The target was a DUF4160 domain-containing protein from the Bacteroidota/Chlorobiota group: MPTILLILGWRLFFYANEGNEPIHIHARKAEMECKYWLDTDTFDVKEAFTSNMNQQSKKEIKKIIYEHFDYIVSEWSKFFKK

The starting design was a 73-residue minibinder: NMSPAERRRELRDFELLLMRTLIKYLRMIARRIGSPPPREILEKFQAKMKSIIELIEDPRAVALLEEMEREFM

Modelled complex:
Amino acid sequence: MPTILLILGWRLFFYANEGNEPIHIHARKAEMECKYWLDTDTFDVKEAFTSNMNQQSKKEIKKIIYEHFDYIVSEWSKFFKK
Amino acid sequence: NMSPAERRRELRDFELLLMRTLIKYLRMIARRIGSPPPREILEKFQAKMKSIIELIEDPRAVALLEEMEREFM
Repeated sequence: MPTILLILGWRLFFYANEGNEPIHIHARKAEMECKYWLDTDTFDVKEAFTSNMNQQSKKEIKKIIYEHFDYIVSEWSKFFKK
Repeated sequence: NMSPAERRRELRDFELLLMRTLIKYLRMIARRIGSPPPREILEKFQAKMKSIIELIEDPRAVALLEEMEREFM
């Protein structure tokens, strides 16, 4: 379960067994957790699920994911050799 | 709670960030494949940037679209 990024208390990471899924990122901060799909064809970040999060925390994590979109895509490719 | 003016500024800042990160992502694609990004991707991203320009009406967004077009198209 590699940590991709630590920022603003968020830990962004992949699960090793999810390489056959479409590209996505998991994130956790305290009891908050979430998963977001990265649509590389449309440059879009779409919620898969969120847990223990409000609208402000959802905005915060989406901003982080967009800010690091290129890095997350690059790390996905490296980790899953795609 | 934010005022209407503060919400408009926050929207503009976020959409400008998206445009900058979109350009950064296109540069990563080009570096990775050793050639300009596929035309299909460029056209989709251009359309997305044009819709952001209409949404926020900010000359900095126009400048970013021009930068993208100059570099990739």

The site comprised a helical stretch of the target, including K63, Y66, E67, F69, D70, V73 and S77, and a neighboring strand bearing F43. The binder laid its first helix along this surface, while its second helix reached target F43 through F45 and K48. All structures, and the effect of every substitution, were computed rather than measured. Each variant was made from the best design so far, the baseline, and compared with it.

## Variant 1: position 32

Against the baseline, R to K at position 32 lost on predicted affinity. The arginine had hydrogen-bonded to target S77 and the backbone of K82, whereas the lysine variant could not be docked reliably. Lysine is shorter and lacks the branched guanidinium group, so it may not bridge those partners.

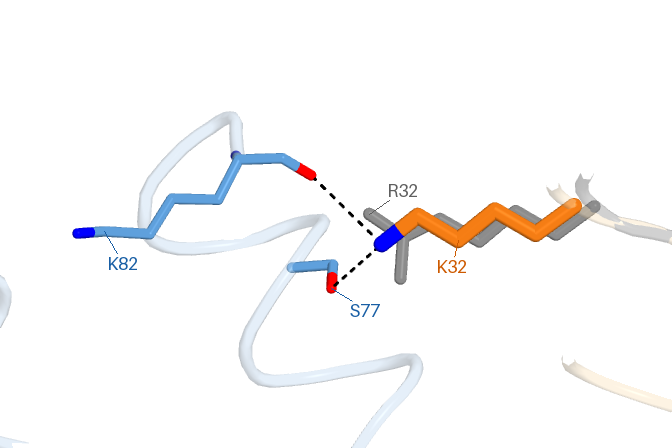
R to K at position 32 near target S77 and K82, with the old side chain gray, the new one orange and target residues blue. These views use one predicted model apiece and draw its polar contacts as dashes; a bond that most other predictions lack is treated as absent in the text.

## Variant 2: position 41

The modeling suggested that I to N at position 41 left recognition about the same, and the baseline stood. Isoleucine had only grazed target D41 and asparagine made no lasting contact, so there was apparently little to lose.

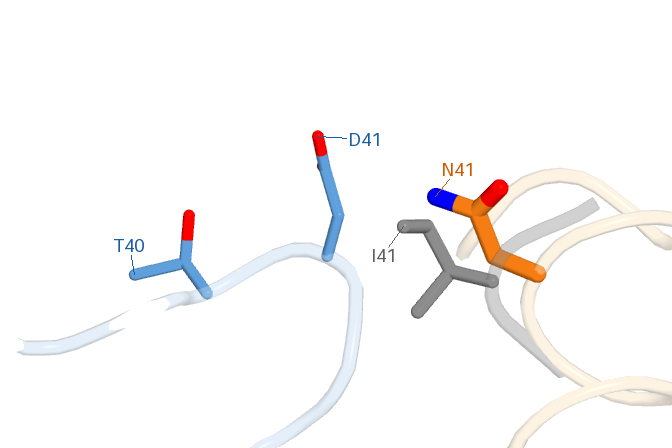
I to N at position 41, with target T40 and D41.

## Variant 3: position 25

Y to L at position 25 was predicted to perform far worse than the baseline. The tyrosine had rested against target T40, F43, F69, D70 and V73, and with leucine the binder's placement became uncertain. A smaller aliphatic group probably could not cover so broad a patch.

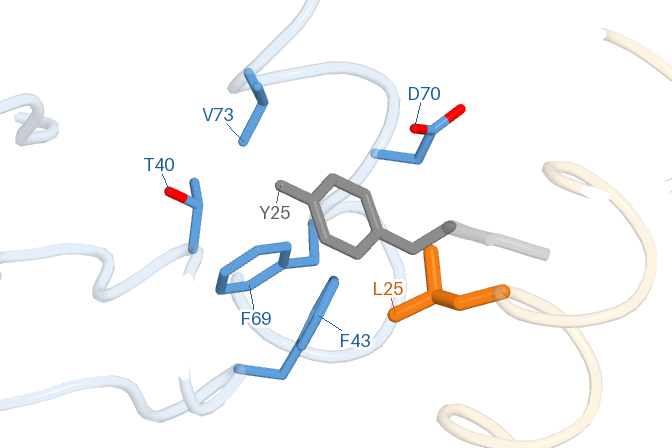
Y to L at position 25, with target T40, F43, F69, D70 and V73.

## Variant 4: position 22

L to M at position 22 gave a much stronger predicted binder, which became the baseline. Both side chains packed against target F43, so the contacts alone did not explain the gain. Flexible, unbranched methionine may fit the aromatic ring more closely.

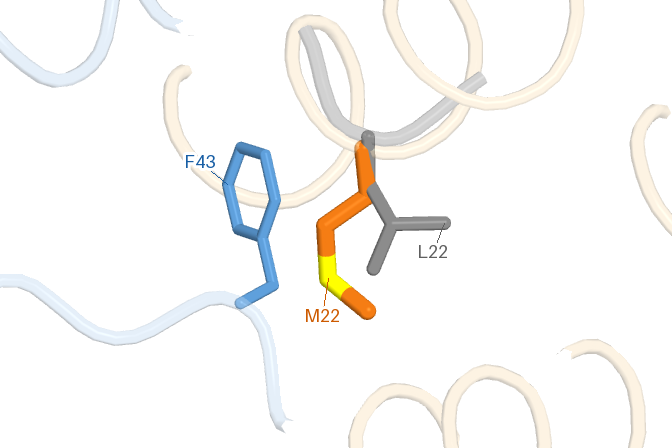
L to M at position 22, with target F43.

## Variant 5: position 25

Y to L at position 25, now alongside binder M22, lost to the baseline on predicted affinity. Leucine retained target T40, F69 and V73 but gave up F43 and D70, again suggesting that the ring's breadth mattered. Packing also shifted at binder F14, L17, T21 and M28.

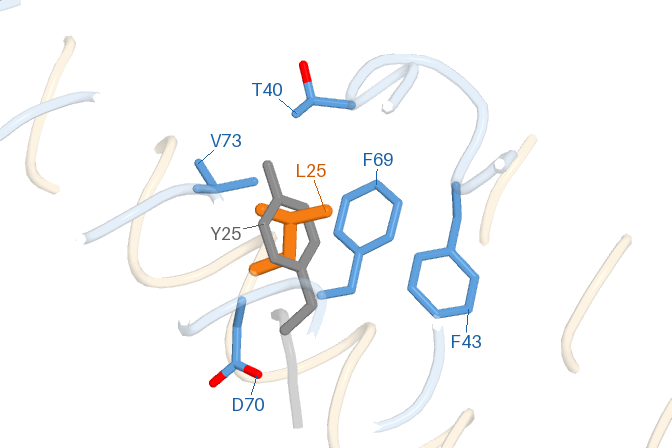
Y to L at position 25, beside target T40, F43, F69, D70 and V73.

## Variant 6: position 45

In the predictions, F to W at position 45 severely hindered recognition. Phenylalanine had sat against target F43, but tryptophan yielded no dependable complex. Its larger ring system may have been too bulky for the space.

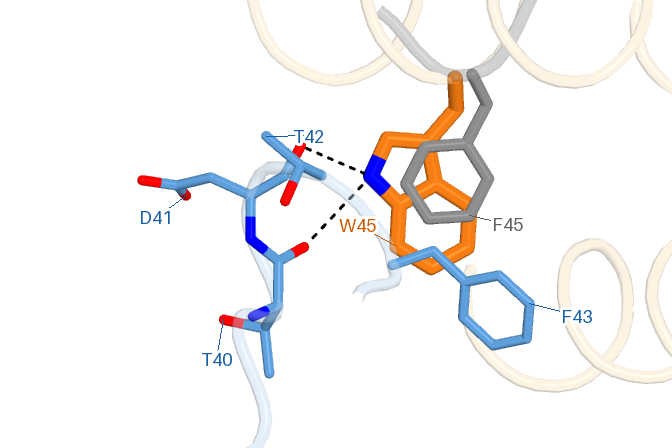
F to W at position 45, with target T40, D41, T42 and F43.

## Variant 7: position 24

K to G at position 24 was computed to perform far below the baseline. Lysine had packed and formed a salt bridge with target D70 while hydrogen-bonding to the E67 backbone. Glycine hardly reached D70, and binder T21 lost touch with target E67. Besides removing those interactions, glycine may have loosened the helix.

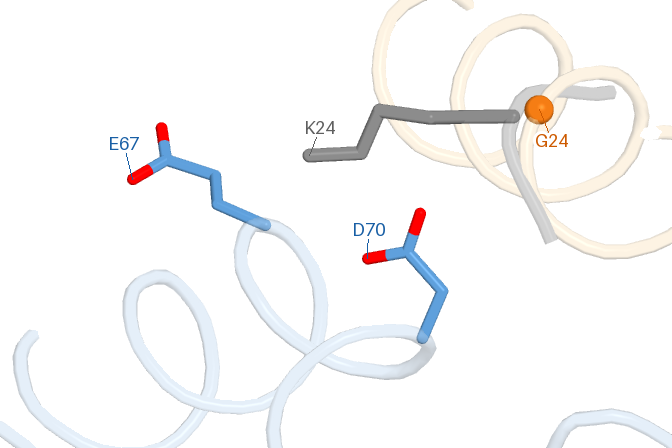
K to G at position 24, with target E67 and D70.

## Variant 8: position 14

F to E at position 14 made a much weaker predicted binder. Aromatic packing against target Y66 gave way to packing and a salt bridge with K63. Binder K48 also paired with target D44, but binder L17 left target K63, and binder K24 lost its bridge to target D70. The new charge pairs apparently could not make up the losses.

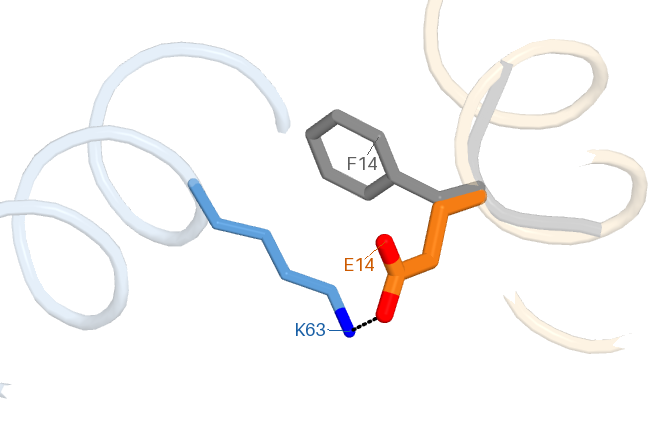
F to E at position 14 near target K63, with the old binder laid onto the new pose.

## Variant 9: position 24

Against the baseline, K to D at position 24 lost heavily on predicted affinity. Where lysine had engaged target E67 and D70, aspartate found no stable partner, and was probably repelled by those acidic residues. A new salt bridge from binder K48 to target D44 did not compensate.

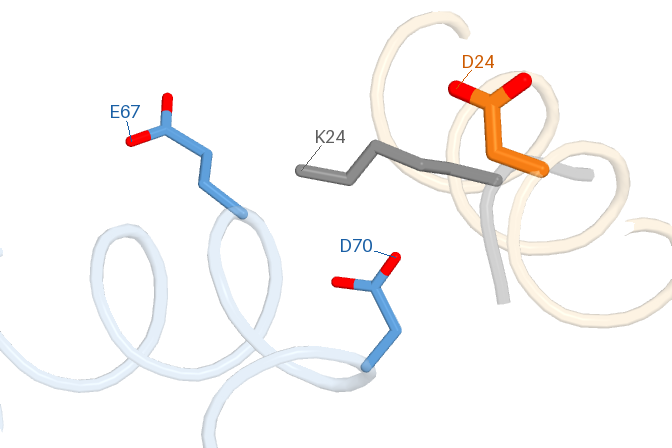
K to D at position 24, with target E67 and D70.

## Variant 10: position 18

The modeling suggested that L to W at position 18 greatly impaired recognition. Leucine had nestled against target F43 and Y66, while tryptophan left the binding mode unresolved. Crowding against those two rings was a plausible cause.

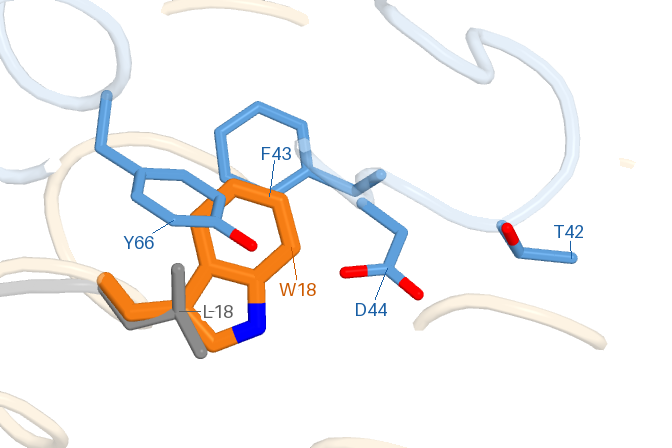
L to W at position 18, laid onto the earlier design's pose, with target T42, F43, D44 and Y66.

## Variant 11: position 32

R to S at position 32 was predicted to fare far worse than the baseline. The hydrogen bond to target S77 disappeared with nothing in its place, and binder L17, T21 and K24 lost packing against target K63, E67 and D70, respectively. Arginine's long reach may have steadied the whole helix on the site.

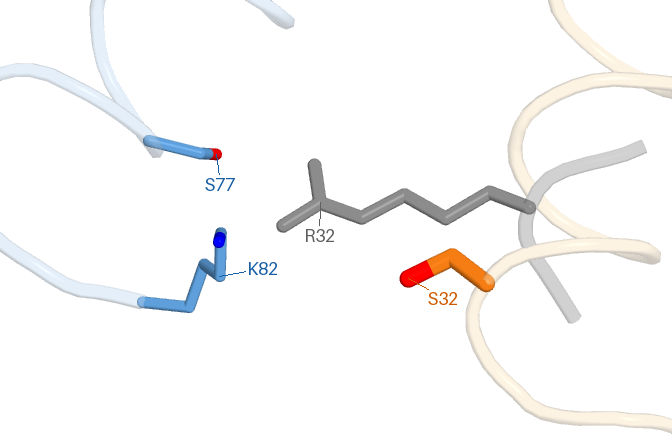
R to S at position 32, with target S77 and K82.

## Variant 12: position 10

With E to W at position 10, the variant was expected to bind much more weakly than the baseline. A salt bridge to target K59 became simple packing against the same residue, suggesting that complementary charge mattered more here than added surface.

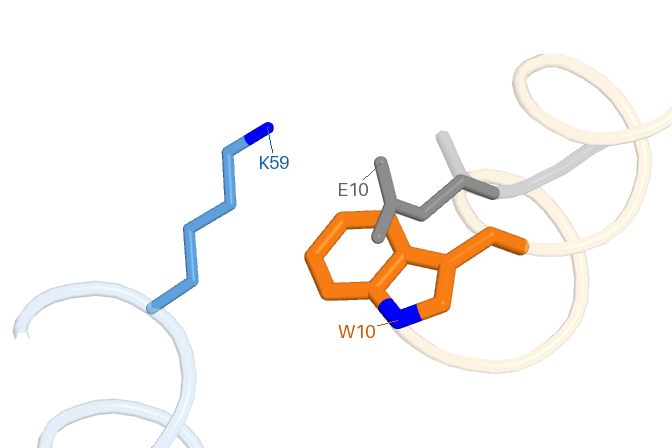
E to W at position 10, with target K59.

## Variant 13: position 18

L to V at position 18 won on predicted affinity and joined M22 in the baseline. Valine touched target F43 and Y66 just as leucine had, so the partners offered no explanation. Given the tryptophan result, a compact side chain may simply sit more comfortably here.

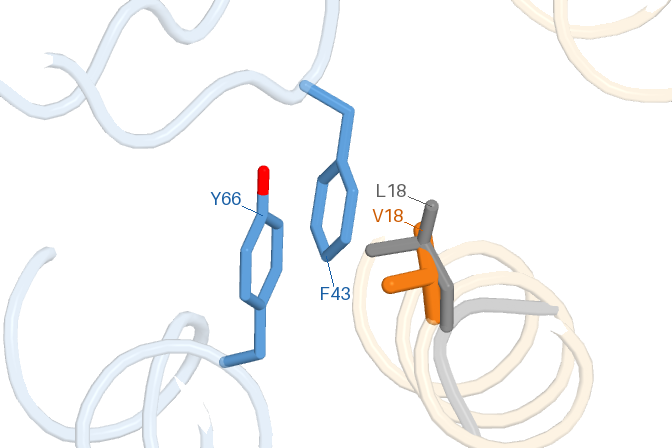
L to V at position 18, with target F43 and Y66.

## Variant 14: position 25

In the predictions, Y to H at position 25 sharply reduced recognition. Histidine kept target F43, F69 and D70 and added a hydrogen bond to D70, but lost T40 and V73. Binder T21 and K24 also shed contacts, although F14 and K48 gained some. The smaller, more polar ring seemed unable to fill tyrosine's place.

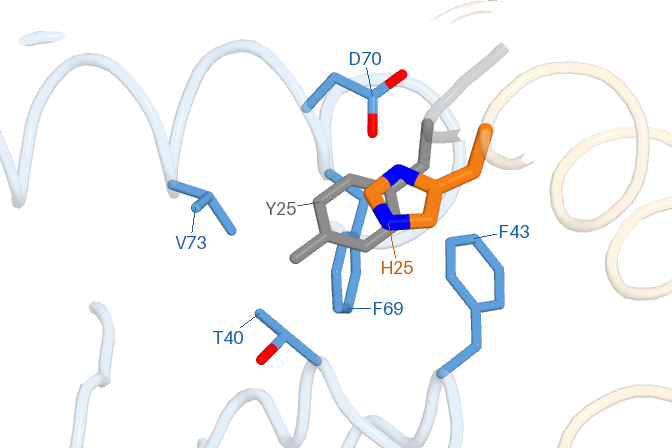
Y to H at position 25, with target T40, F43, F69, D70 and V73.

## Variant 15: position 24

K to M at position 24 was computed to perform far worse than the baseline. Methionine merely brushed target D70, making neither the salt bridge nor the hydrogen bond to the E67 backbone. Since it approaches lysine in length, the charged amine was probably what counted.

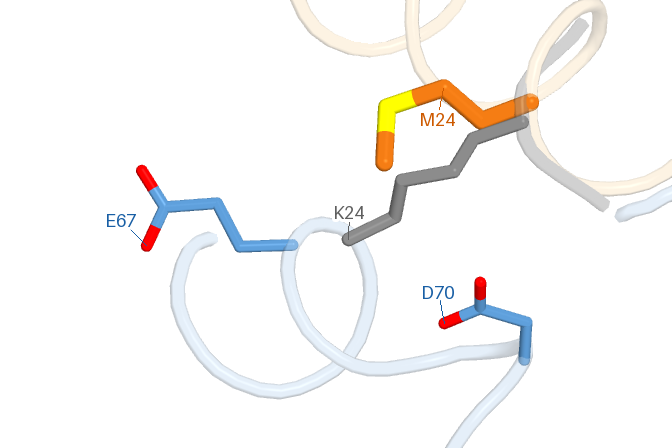
K to M at position 24, with target E67 and D70.

## Variant 16: position 45

F to N at position 45 produced a far weaker predicted binder. Without the phenyl ring that had met target F43, no convincing arrangement of the complex emerged. Small, polar asparagine presumably could not supply that hydrophobic packing.

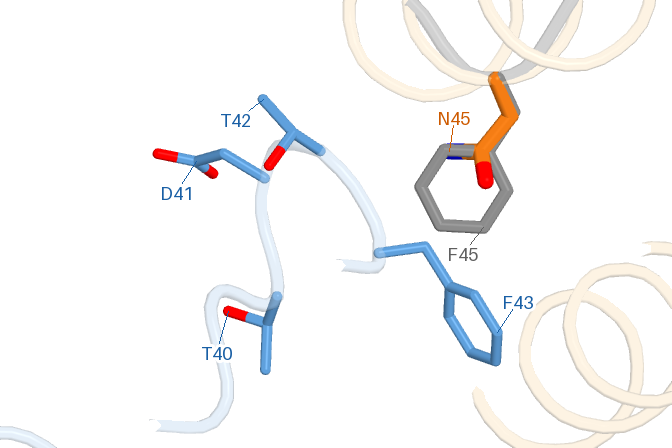
F to N at position 45, laid onto the earlier design's pose, with target T40, D41, T42 and F43.

## Variant 17: position 21

T to S at position 21 beat the baseline on predicted affinity and was carried forward with V18 and M22. Threonine had packed against target F43, Y66 and E67. Serine packed only against F43 but hydrogen-bonded to the Y66 backbone, and binder M28 picked up target V73. Removing the methyl group may have let the hydroxyl approach the backbone.

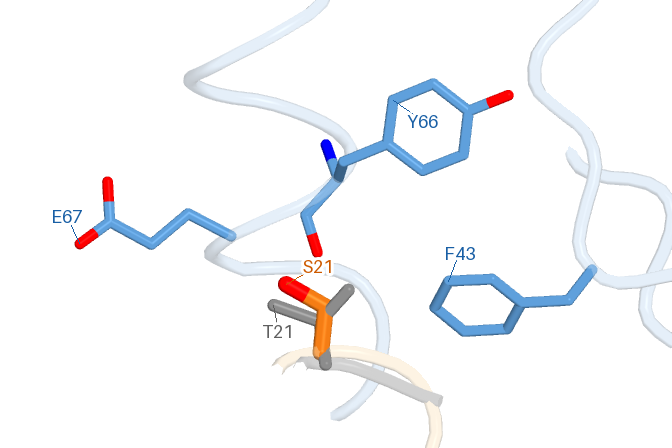
T to S at position 21, with target F43, Y66 and E67.

## Variant 18: position 28

The modeling suggested that M to Y at position 28 hardly affected recognition, so methionine stayed. Tyrosine preserved the packing against target D70 and V73 and added S74. There seemed to be room for a ring, but little reward for it.

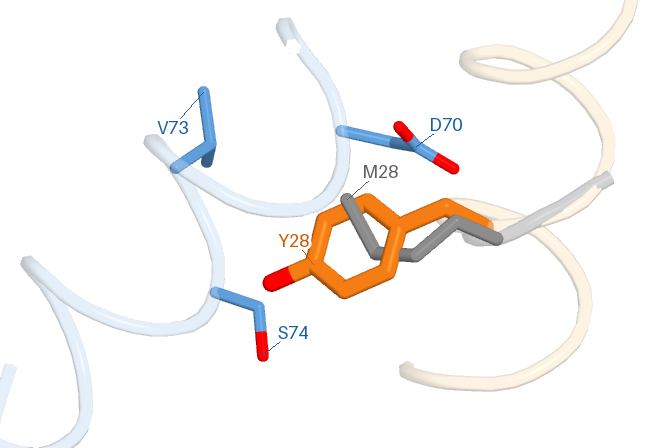
M to Y at position 28, with target D70, V73 and S74.

## Variant 19: position 18

V to I at position 18 was predicted to perform on a par with the baseline, and valine stayed. Both contacted target F43 and Y66. Isoleucine is as large as leucine but β-branched like valine, so shape, more than size alone, may have explained valine's earlier advantage.

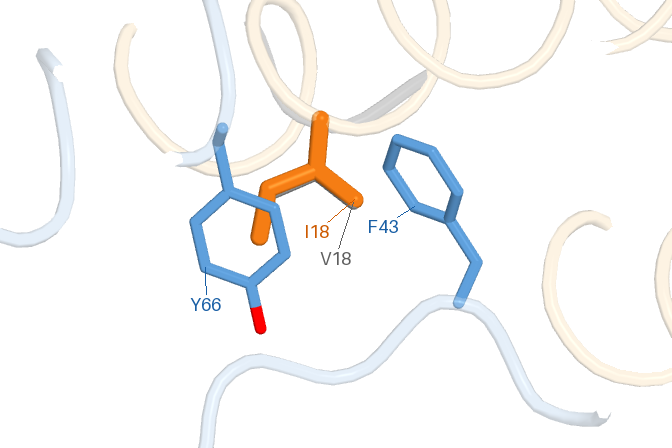
V to I at position 18, with target F43 and Y66.

## The final design and the target's preferences

The best design was variant 17, which combined V18, S21 and M22 and was predicted to bind far better than the start: NMSPAERRRELRDFELLVMRSMIKYLRMIARRIGSPPPREILEKFQAKMKSIIELIEDPRAVALLEEMEREFM

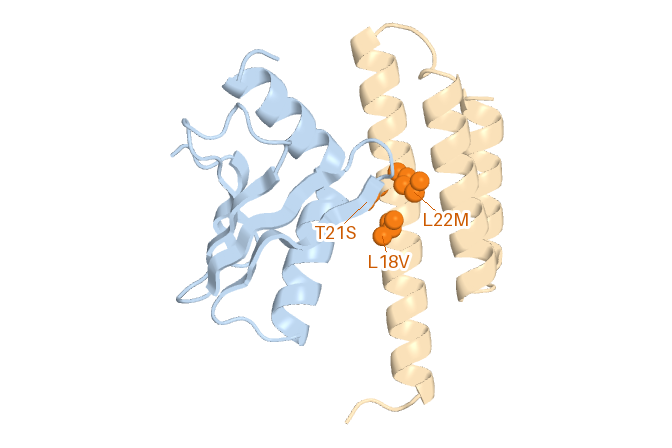
The final complex, with the target pale blue, the binder pale orange and the side chains that differ from the start as orange spheres.

The predictions favored a closely fitted, largely hydrophobic face around target F43 and Y66. On the binder, that meant valine or isoleucine at 18, serine at 21 to reach the target backbone, methionine at 22, phenylalanine at 14 and 45, and tyrosine at 25 spanning target T40 to V73. Position 28 accepted methionine or tyrosine, and position 41 appeared peripheral.

Around that face, they favored specific polar partners: binder E10 for target K59, binder K24 for target D70 and the E67 backbone, and binder R32 for target S77 and the K82 backbone. They argued against tryptophan at binder positions 10, 18 and 45, smaller or more polar replacements for the rings at 14, 25 and 45, removing the positive charge at 24, and shortening the arginine at 32, even to lysine.